Client: A phenylalanine sits on a helix of my target, a CheW-like domain-containing protein from Bacillaceae, facing a three-helix minibinder.

The target is: MNVCLDREVFLLLNSLEKRVKHLKEKYLVYSWMGQLFASSINEVVEVLDLNNMVKTSREEMKLTSWKNRTMPVLDPVSLLTIEETPITKQSKIVIIEAKNMKVGFLVEKIIGIEELKLEDMKEPNVSEKRFVKNTLGSYKIVDFGHFINADTLPLIKKALEINVSVVLNGEELLSQRWNEREAMLEELKLESLNFLIESNRRKIDDFYIDGMMRIHRMIEKM

The starting binder is: MSREEREFERFLNMILSILRRVARIYAELDPDYTREDVNRLVDDSRRTFERLFYEEGEDMEDVLYGLAMVLYNAVDITREKNRRQ

This is the structural model for those sequences.
């Protein structure tokens, strides 16, 4: 009864029995600078690993590839402070739809998907009002539109015009490799997360079946 | 069985099959986690989601989303266990 897997799944099962009717307000939870932030999964397009990010100079827009397109990647930490979000194996890119654009945002790590109650809403601290819409409990709700502005928009548009072959042929940013099992589990986690994100927007149909079949094929290789 | 019930059972069995495979990987990483623990995890999950759908009348999409949440979390826990090795 003290095994970690059983305990965490049992707690989740009990929570789900009481909240299935209330799962409609789902948030992706992630971190920057050791603090917890969240975004409605309705504005989240997809979460990517950093495997396809390429080295660029400090002053150049960070780039990755997504669905055979160049994807610009912004780091909100570097836009708000003199610091940068660390590039580690846990770092991820969250593709957000904002201002009729899909833009990648670097996050320190993904915590998961959580249901948050609007009754817990509070106003953000004055220092955070520009990029935090509100809080929900311990989570700060991000306004990604803040980061698509007069200073960044020209760079984003220029990056979107870059031929994806430049990214695919560029030098990889993340040099450390997962071992085989680590890589498979990371891919499975990411696929499972993206399935949850997309299925929130769709009825059960061919998409749901296709997503489940992809996950099934991934686990069969393990 | 109705059409909806057949669809529910199909997806339930598919996700639980994946969950069982993930739990078996966890058992390979944790010497205290046995085949019986794998079976109990899967059986408890099945019982919970069958209850939600059949006894409590929850919408199939909401129930299956909850099951996919269980799978995601099981994967993440197993990934963390593997990383700590």
């Amino acid at each position: 009864m003290n095994v970690c897997l059983d305990r965490e799944v049992f707690l989740l099962l009990n929570s789900l029995e009481k909240r299935v009717k209330h799962l409609k307000e789902k948030y992706l939870v992630y971190s920057w600078m050791g603090q917890l932030f969240a975004s409605s999964i309705n504005e989240v397009v997809e979460v990517l690993d950093l495997n396809n990010m390429v080295k660029t100079s400090r002053e150049e827009m960070k780039l990755t590839s997504w669905k055979n397109r160049t994807m610009p990647v912004l780091d909100p930490v570097s836009l708000l402070t003199i610091e940068e979000t660390p590039i580690t194996k846990q770092s991820k890119i969250v593709i957000i739809e904002a201002k009729n654009m899909k833009v990648g945002f670097l996050v320190e790590k993904i915590i998961g998907i959580e249901e948050l109650k609007l009754e817990d809403m509070k106003e953000p601290n004055v220092s955070e009002k520009r990029f935090v819409k509100n809080t929900l409990g311990s989570y700060k709700i991000v306004d990604f539109g803040h980061f698509i502005n007069a200073d960044t928009l020209p760079l984003i548009k220029k990056a979107l015009e870059i031929n994806v072959s430049v990214v695919l042929n560029g030098e990889e940013l993340l040099s450390q490799r997962w071992n085989e099992r680590e890589a498979m589990l990371e891919e499975l986690k990411l696929e499972s997360l993206n399935f949850l994100i997309e299925s929130n927007r769709r009825k059960i149909d061919d998409f749901y079946i296709d997503g489940m079949m992809r996950i099934h094929r991934m686990i069969e290789k393990m | 069985m109705s059409r909806e019930e057949r669809e529910f059972e199909r997806f339930l069995n598919m996700i639980l099959s994946i969950l069982r495979r993930v739990a078996r990987i966890y058992a390979e990483l944790d010497p205290d986690y046995t085949r019986e623990d794998v079976n109990r995890l899967v059986d408890d999950s099945r019982r919970t989601f069958e209850r939600l759908f059949y006894e409590e009348g929850e919408d199939m999409e909401d129930v299956l989303y909850g099951l996919a949440m269980v799978l995601y979390n099981a994967v993440d826990i197993t990934r963390e266990k593997n990383r700590r090795q």

Consultant: That is the target's Phe195, which touches binder Ala68. All structures and binding changes here are computed, with no measurement to confirm them. Mutated residues are the binder's, and their partners are the target's. The parent is the best design so far.

Client: What does Thr48Phe + Tyr65Phe + Tyr72Leu do? Thr48 touches Leu13 and Glu17, Tyr65 hydrogen-bonds to Leu196's backbone, and Tyr72 lies across Lys189, Leu193 and Leu196.

Consultant: It brings a large predicted loss. Phe48 keeps those partners, Phe65 lacks the hydrogen bond and Leu72 reaches fewer residues, but no single cause stands out.

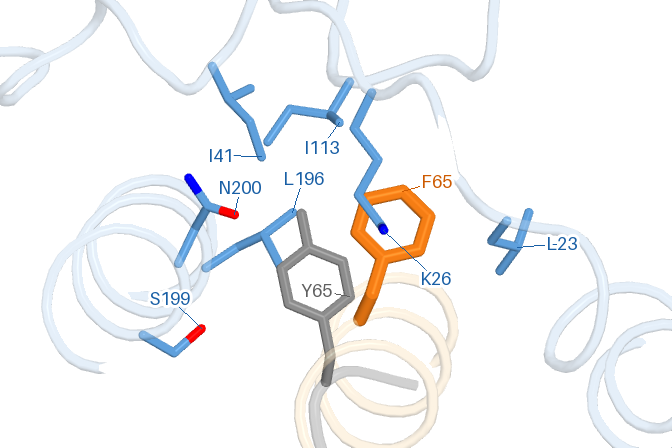
Tyr65Phe near target Lys26 and Leu196, with the old side chain gray, the new orange and target residues blue. These views use one predicted model apiece and draw its polar contacts as dashes; the text goes by what most predictions agree on, which may be fewer bonds.

Client: And Val75Ile, where the third helix meets Leu188 and Lys189?

Consultant: It is predicted to be helpful and becomes the parent. The partners are unchanged, so the extra carbon probably fits more snugly against them.

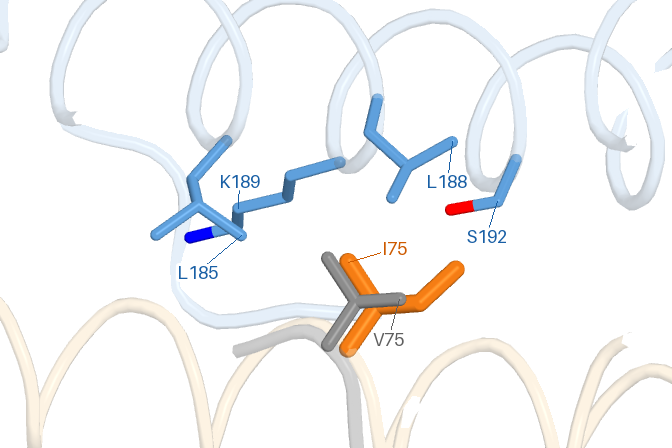
Val75Ile beside target Leu188 and Lys189.

Client: How about Met14Arg + Leu41Phe + Gly66Asp? Met14 rests on Met212, Leu41 on Leu5 and Val9, and Gly66 grazes Leu16.

Consultant: That mutant underperforms badly in silico. Arg14 pairs with Glu198 and Asp66 with Arg19, while Phe41 keeps only Val9. The binder shifts, taking its Phe11 from Ile204, Tyr208 and Ile209 to Phe195. These contacts alone don't explain the loss.

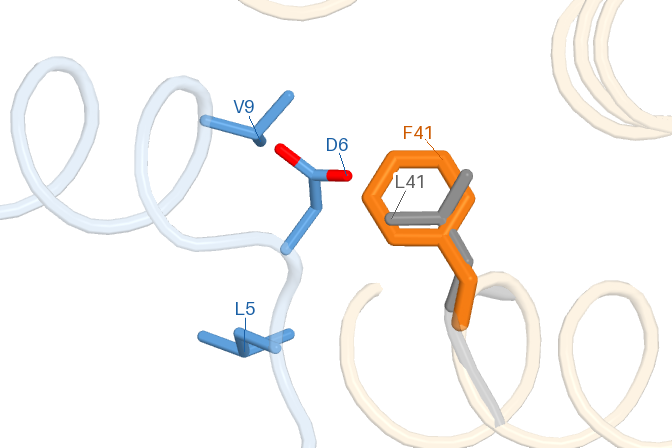
Leu41Phe near target Leu5 and Val9, with the old binder laid onto the new pose.

Client: Consider Asp44Trp + Leu52Ile + Tyr72Gln. The old residues touch Phe10, Val20 and the patch around Leu193, respectively.

Consultant: Predicted binding falls sharply, and no reliable placement emerges. Tryptophan may be too bulky or glutamine too polar, but that is conjecture.

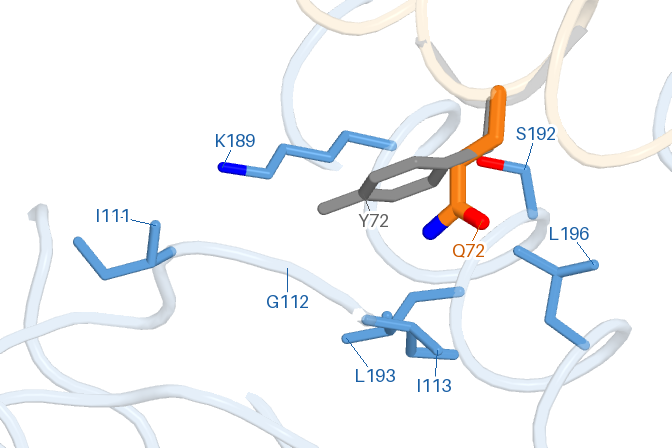
Tyr72Gln near target Lys189 and Leu193, with the mutant laid onto the earlier pose.

Client: What about Tyr65Phe alone? The tyrosine contacts Lys26, Asn200 and Leu196, including that backbone hydrogen bond.

Consultant: It is predicted to be harmless, and the parent stays. The ring still meets Lys26 and Leu196, so the hydroxyl seems dispensable.

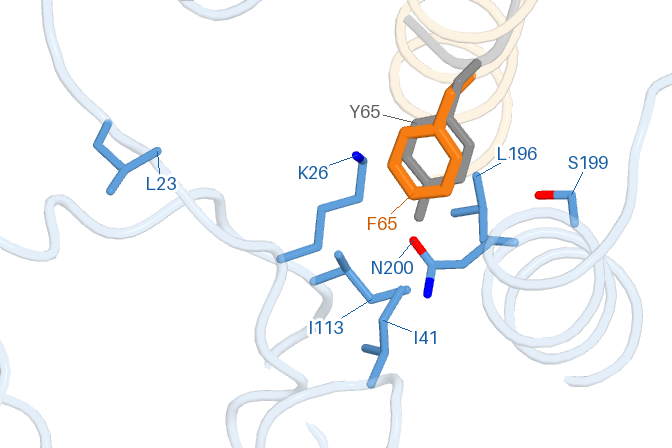
Tyr65Phe among target Lys26, Leu196 and Asn200.

Client: Take Ile18Leu + Tyr65Lys + Ile77Val. Ile18 touches Ile215, His216 and Ile219, Tyr65 lies against Lys26 and Leu196, and Ile77 meets Val3, Leu5 and Glu8.

Consultant: Together they are predicted to diminish binding. The binder docks differently, with Leu18 near Phe195, Lys65 on Phe207 and Val77 without a stable partner. Losing the ring at 65 may contribute.

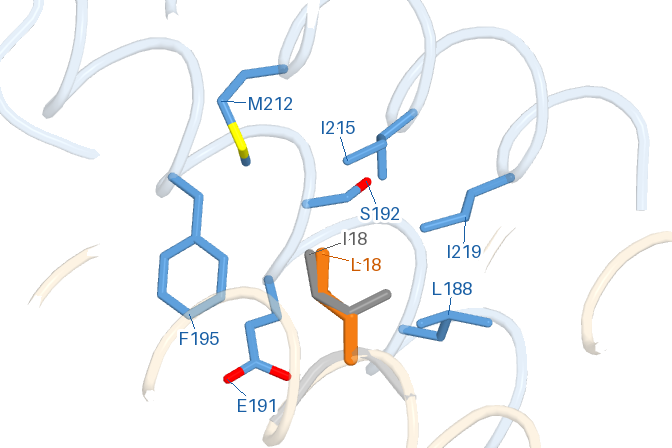
Ile18Leu near target Phe195 and Ile219, with the old binder laid onto the new pose.

Client: How does Val63Ile + Leu64Phe + Asn73Arg fare? Val63 brushes Val20, Leu64 contacts Ile204 and Tyr208, and Asn73 touches Leu12.

Consultant: It is predicted to be very harmful. Ile63 has no lasting contact, Phe64 lies on Ile204 and Tyr208, and Arg73 pairs with Glu8. Three larger side chains may crowd this helix's interface.

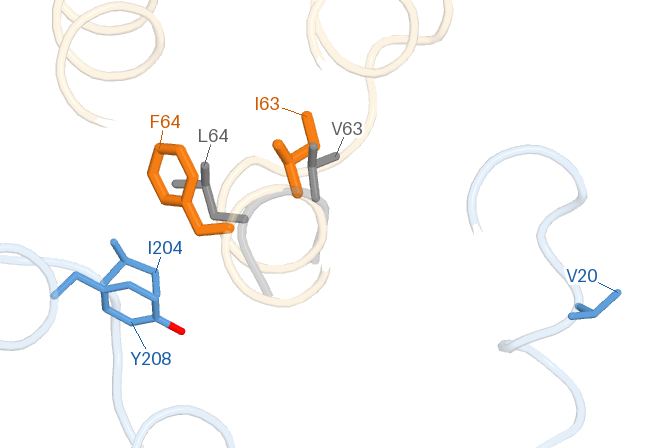
Leu64Phe and Val63Ile near target Val20, Ile204 and Tyr208.

Client: And Met14Arg + Ile15Gly + Thr48Phe? Met14 and Ile15 share Met212, Ile15 also touches Tyr208, and Thr48 meets Leu13 and Glu17.

Consultant: This mutant outperforms the parent in silico and replaces it. The binder shifts, bringing its Phe11 and Arg14 onto Phe195, which Gly15 just skims. Arg14 pairs with Glu198, and Phe48 adds Leu16. Removing bulk at 15 may let the first helix settle there, though no mutation is isolated.

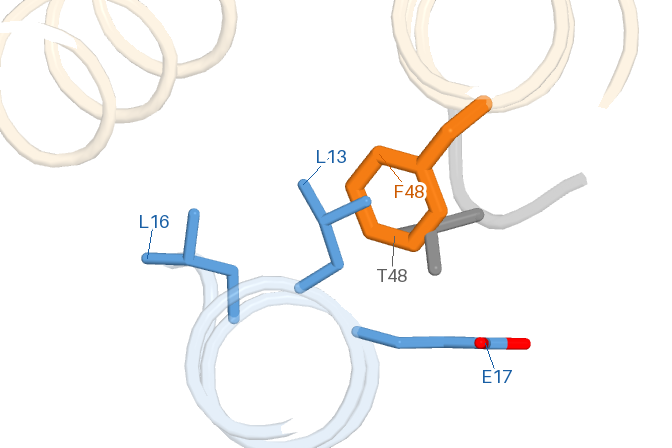
Thr48Phe against target Leu13, Leu16 and Glu17.

Client: What of Ser45Glu + Leu64Glu + Ala68Asp? Ser45 grazes Val9 and Leu13, Leu64 touches Phe195 and Ser199, and Ala68 meets Phe195 and Leu196.

Consultant: The predicted loss is large. In a different pose, Glu45 pairs with Arg7, Glu64 moves to Ile204 and Tyr208, and Asp68 to Gly211. Burying carboxylates against the greasy Phe195 patch is probably too costly.

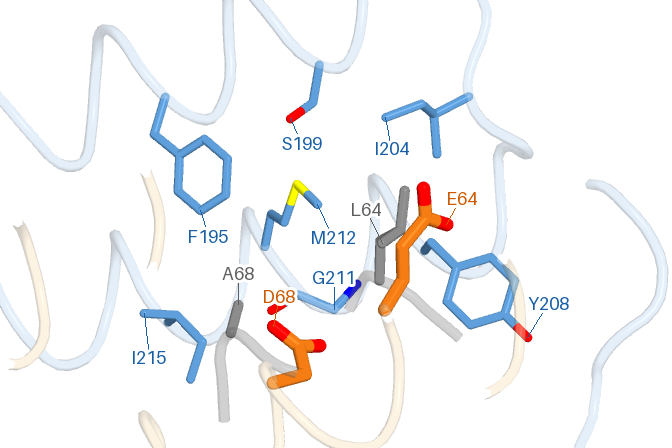
Ala68Asp and Leu64Glu with target Phe195, Ile204, Tyr208 and Gly211.

Client: In Glu28Leu + Ala68Val + Arg79Trp, Glu28 starts paired with Arg181, Ala68 on Phe195 and Leu196, and Arg79 paired with Glu182 and Glu186. What happens?

Consultant: Predicted binding hardly moves, so the parent remains. Leu28 loses contact, Val68 keeps both partners, and Trp79 spreads over Trp178, Glu182, Leu185 and Glu186. New packing may offset the lost salt bridges.

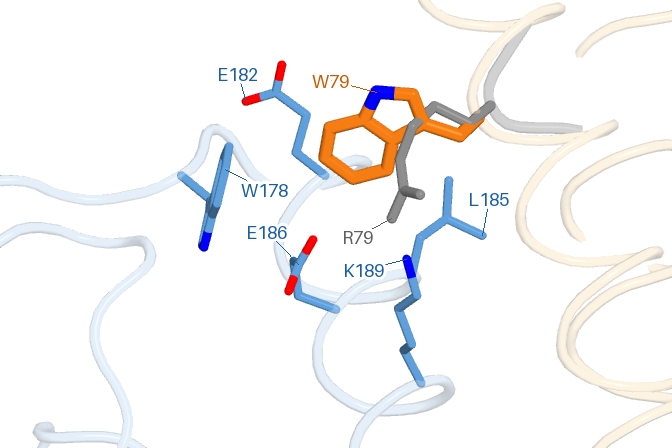
Arg79Trp near target Trp178, Leu185 and Glu186.

Client: And Leu41Phe by itself, where leucine touches Leu5 and Val9?

Consultant: It is neutral in silico and isn't kept. Phe41 finds no consistent partner, suggesting that this contact contributes little.

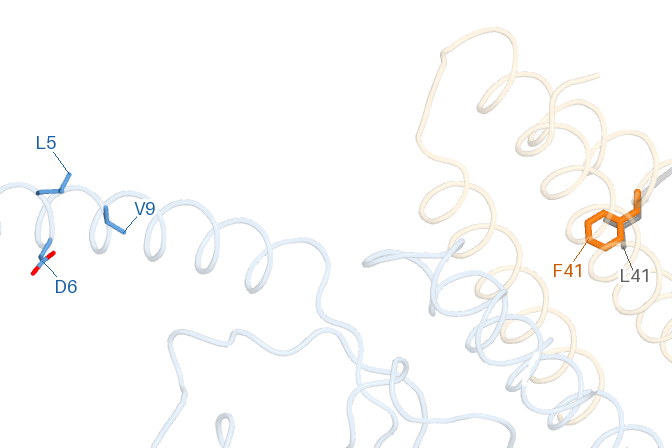
Leu41Phe beside target Leu5, Asp6 and Val9.

Client: How about Phe11Tyr + Met69Leu + Ile75Thr? Phe11 lies on Phe195, Glu198 and Ser199, Met69 brushes Leu12 and Leu196, and Ile75 meets Leu188 and Lys189.

Consultant: The set is predicted to be harmful. Tyr11 adds Arg202, Leu69 stays marginal, and Thr75 loses Leu188. Given the earlier result with isoleucine, I suspect the smaller, polar threonine.

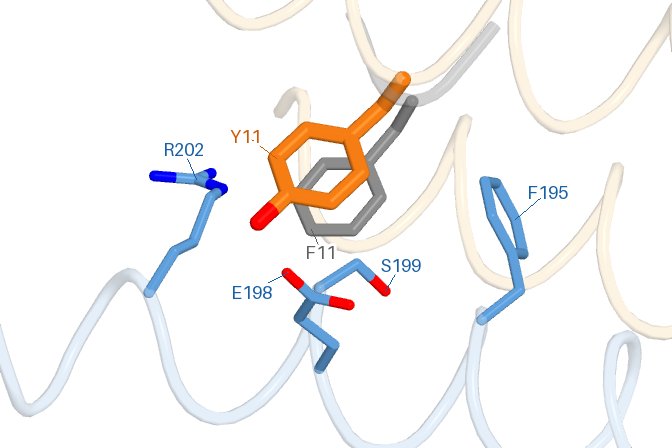
Phe11Tyr near target Phe195, Glu198 and Arg202.

Client: What does Val22Leu + Leu67Val + Asn82Val give? The old residues touch Leu188, Phe195 and Arg181, in that order.

Consultant: A predicted loss. All three contacts persist and Val82 adds Leu185, so the interface offers no clear reason. Valine's low helix propensity could matter.

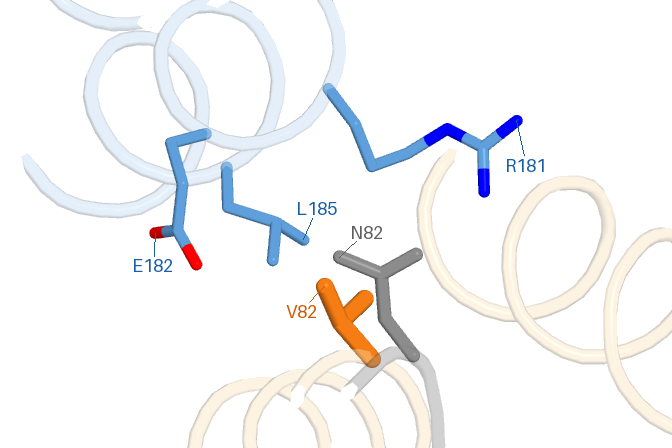
Asn82Val near target Arg181 and Leu185.

Client: And Gly66Asp + Tyr72Leu + Asn82Gln? Gly66 skims Leu16, Tyr72 now touches Lys189 and Ser192, and Asn82 meets Arg181.

Consultant: These are predicted to boost binding, and all enter the parent. Asp66 rests on Leu16 and pairs with Arg19, Leu72 reaches Ile113, Ser192 and Leu193, and Gln82 stays on Arg181. The salt bridge and nonpolar packing plausibly help. Yet Gly66Asp and Tyr72Leu each appear in an earlier predicted loss, so context seems important.

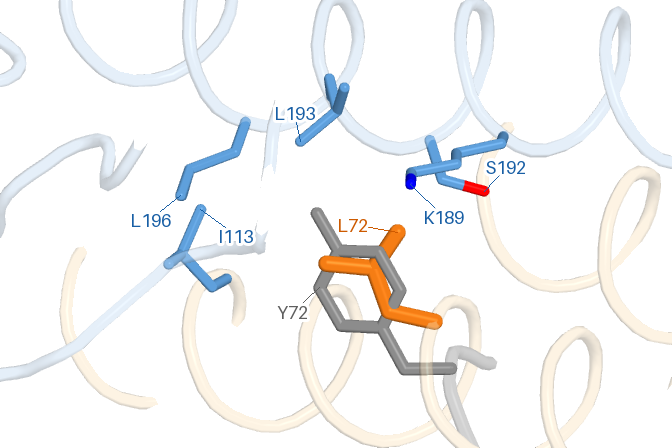
Tyr72Leu among target Ile113, Ser192 and Leu193.

Client: Consider Arg14Met + Phe48Tyr + Arg79Pro. Arg14 contacts Phe195 and Glu198, Phe48 covers Phe10 and Leu13, and Arg79 touches Leu185 and pairs with Glu186.

Consultant: The mutant underperforms in silico. The binder shifts, Met14 keeps Phe195 without the salt bridge, and Tyr48 and Pro79 disengage. Proline may also distort the third helix.

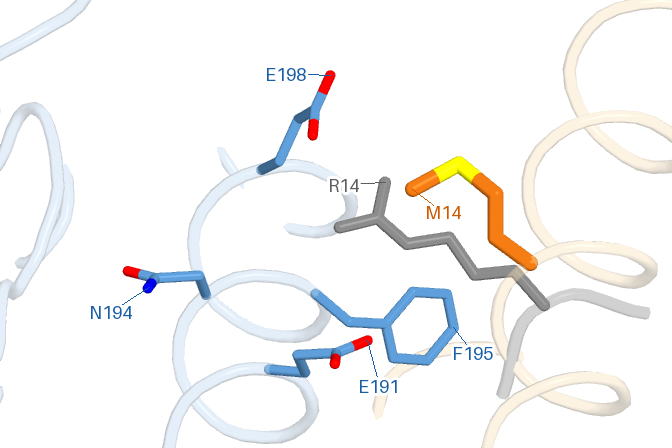
Arg14Met near target Phe195 and Glu198.

Client: What about Glu7Asp, where glutamate leans on Arg202?

Consultant: There is no appreciable predicted change, and the parent stands. Asp7 retains Arg202 and nears the like-charged Asp206, apparently at little cost.

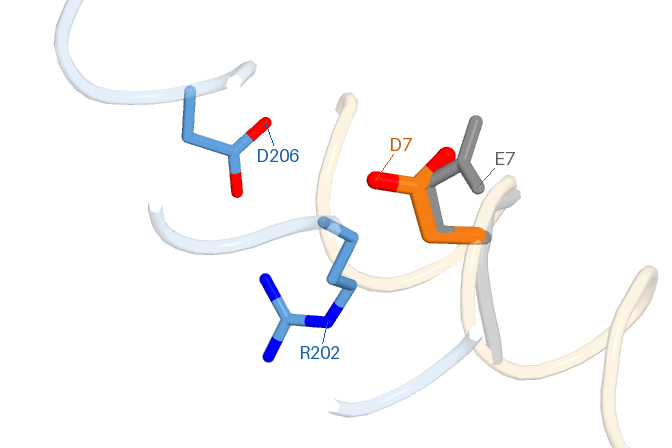
Glu7Asp near target Arg202 and Asp206.

Client: And Phe11Glu + Met69Ala + Ala74Ile? Phe11 spans Phe195, Glu198, Ser199 and Arg202, Met69 touches Leu16 and Ile113, and Ala74 grazes Leu5.

Consultant: The trio is predicted to be harmless but isn't adopted. Glu11 hydrogen-bonds to Ser199 and pairs with Arg202, Ala69 makes only faint contact, and Ile74 sits against Leu5. Those additions may balance the lost packing.

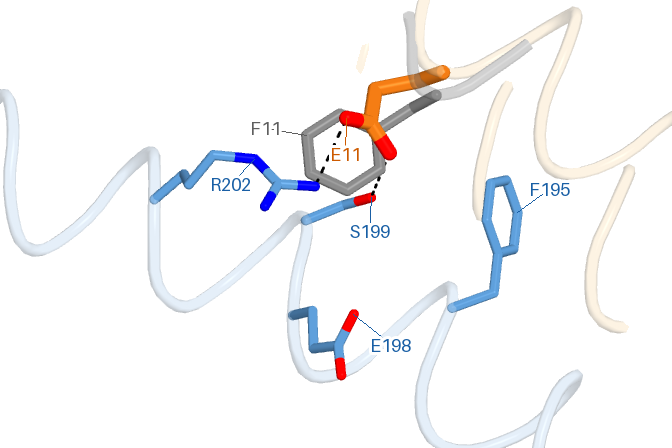
Phe11Glu near target Phe195, Ser199 and Arg202.

Client: Which design is best overall?

Consultant: The one carrying Met14Arg + Ile15Gly + Thr48Phe + Gly66Asp + Tyr72Leu + Val75Ile + Asn82Gln. It far outperforms the start in silico, with a confidently modelled interface.

Its sequence is: MSREEREFERFLNRGLSILRRVARIYAELDPDYTREDVNRLVDDSRRFFERLFYEEGEDMEDVLYDLAMVLLNAIDITREKQRRQ

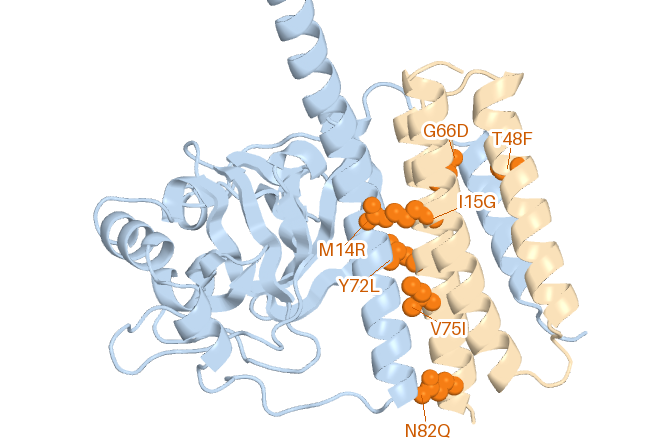
The final complex, with the target pale blue, the binder pale orange and side chains that differ from the start as orange spheres.

Client: So what does this target want?

Consultant: The predictions favor nonpolar cover for the target's Phe195 and Leu196, supplied by binder Leu64, Leu67, Ala68 and Leu71. Isoleucine at binder position 75, against Leu188 and Lys189, is the only mutation with a predicted gain on its own. At 65, either tyrosine or phenylalanine serves against Lys26 and Leu196.

Other preferences come from combinations and are less certain: binder Phe48 on Phe10 and Leu13, Leu72 on Ile113 and Leu193, and glycine at 15. So do the charge pairs of binder Arg14 with Glu198 and binder Asp66 with Arg19. Binder positions 7, 11 and 41 look more tolerant.

The predictions argue against acids at binder positions 64 and 68, threonine at 75, lysine at 65, proline in the third helix, and enlarging 63, 64 and 73 together, though each warning rests on a mutant with several changes.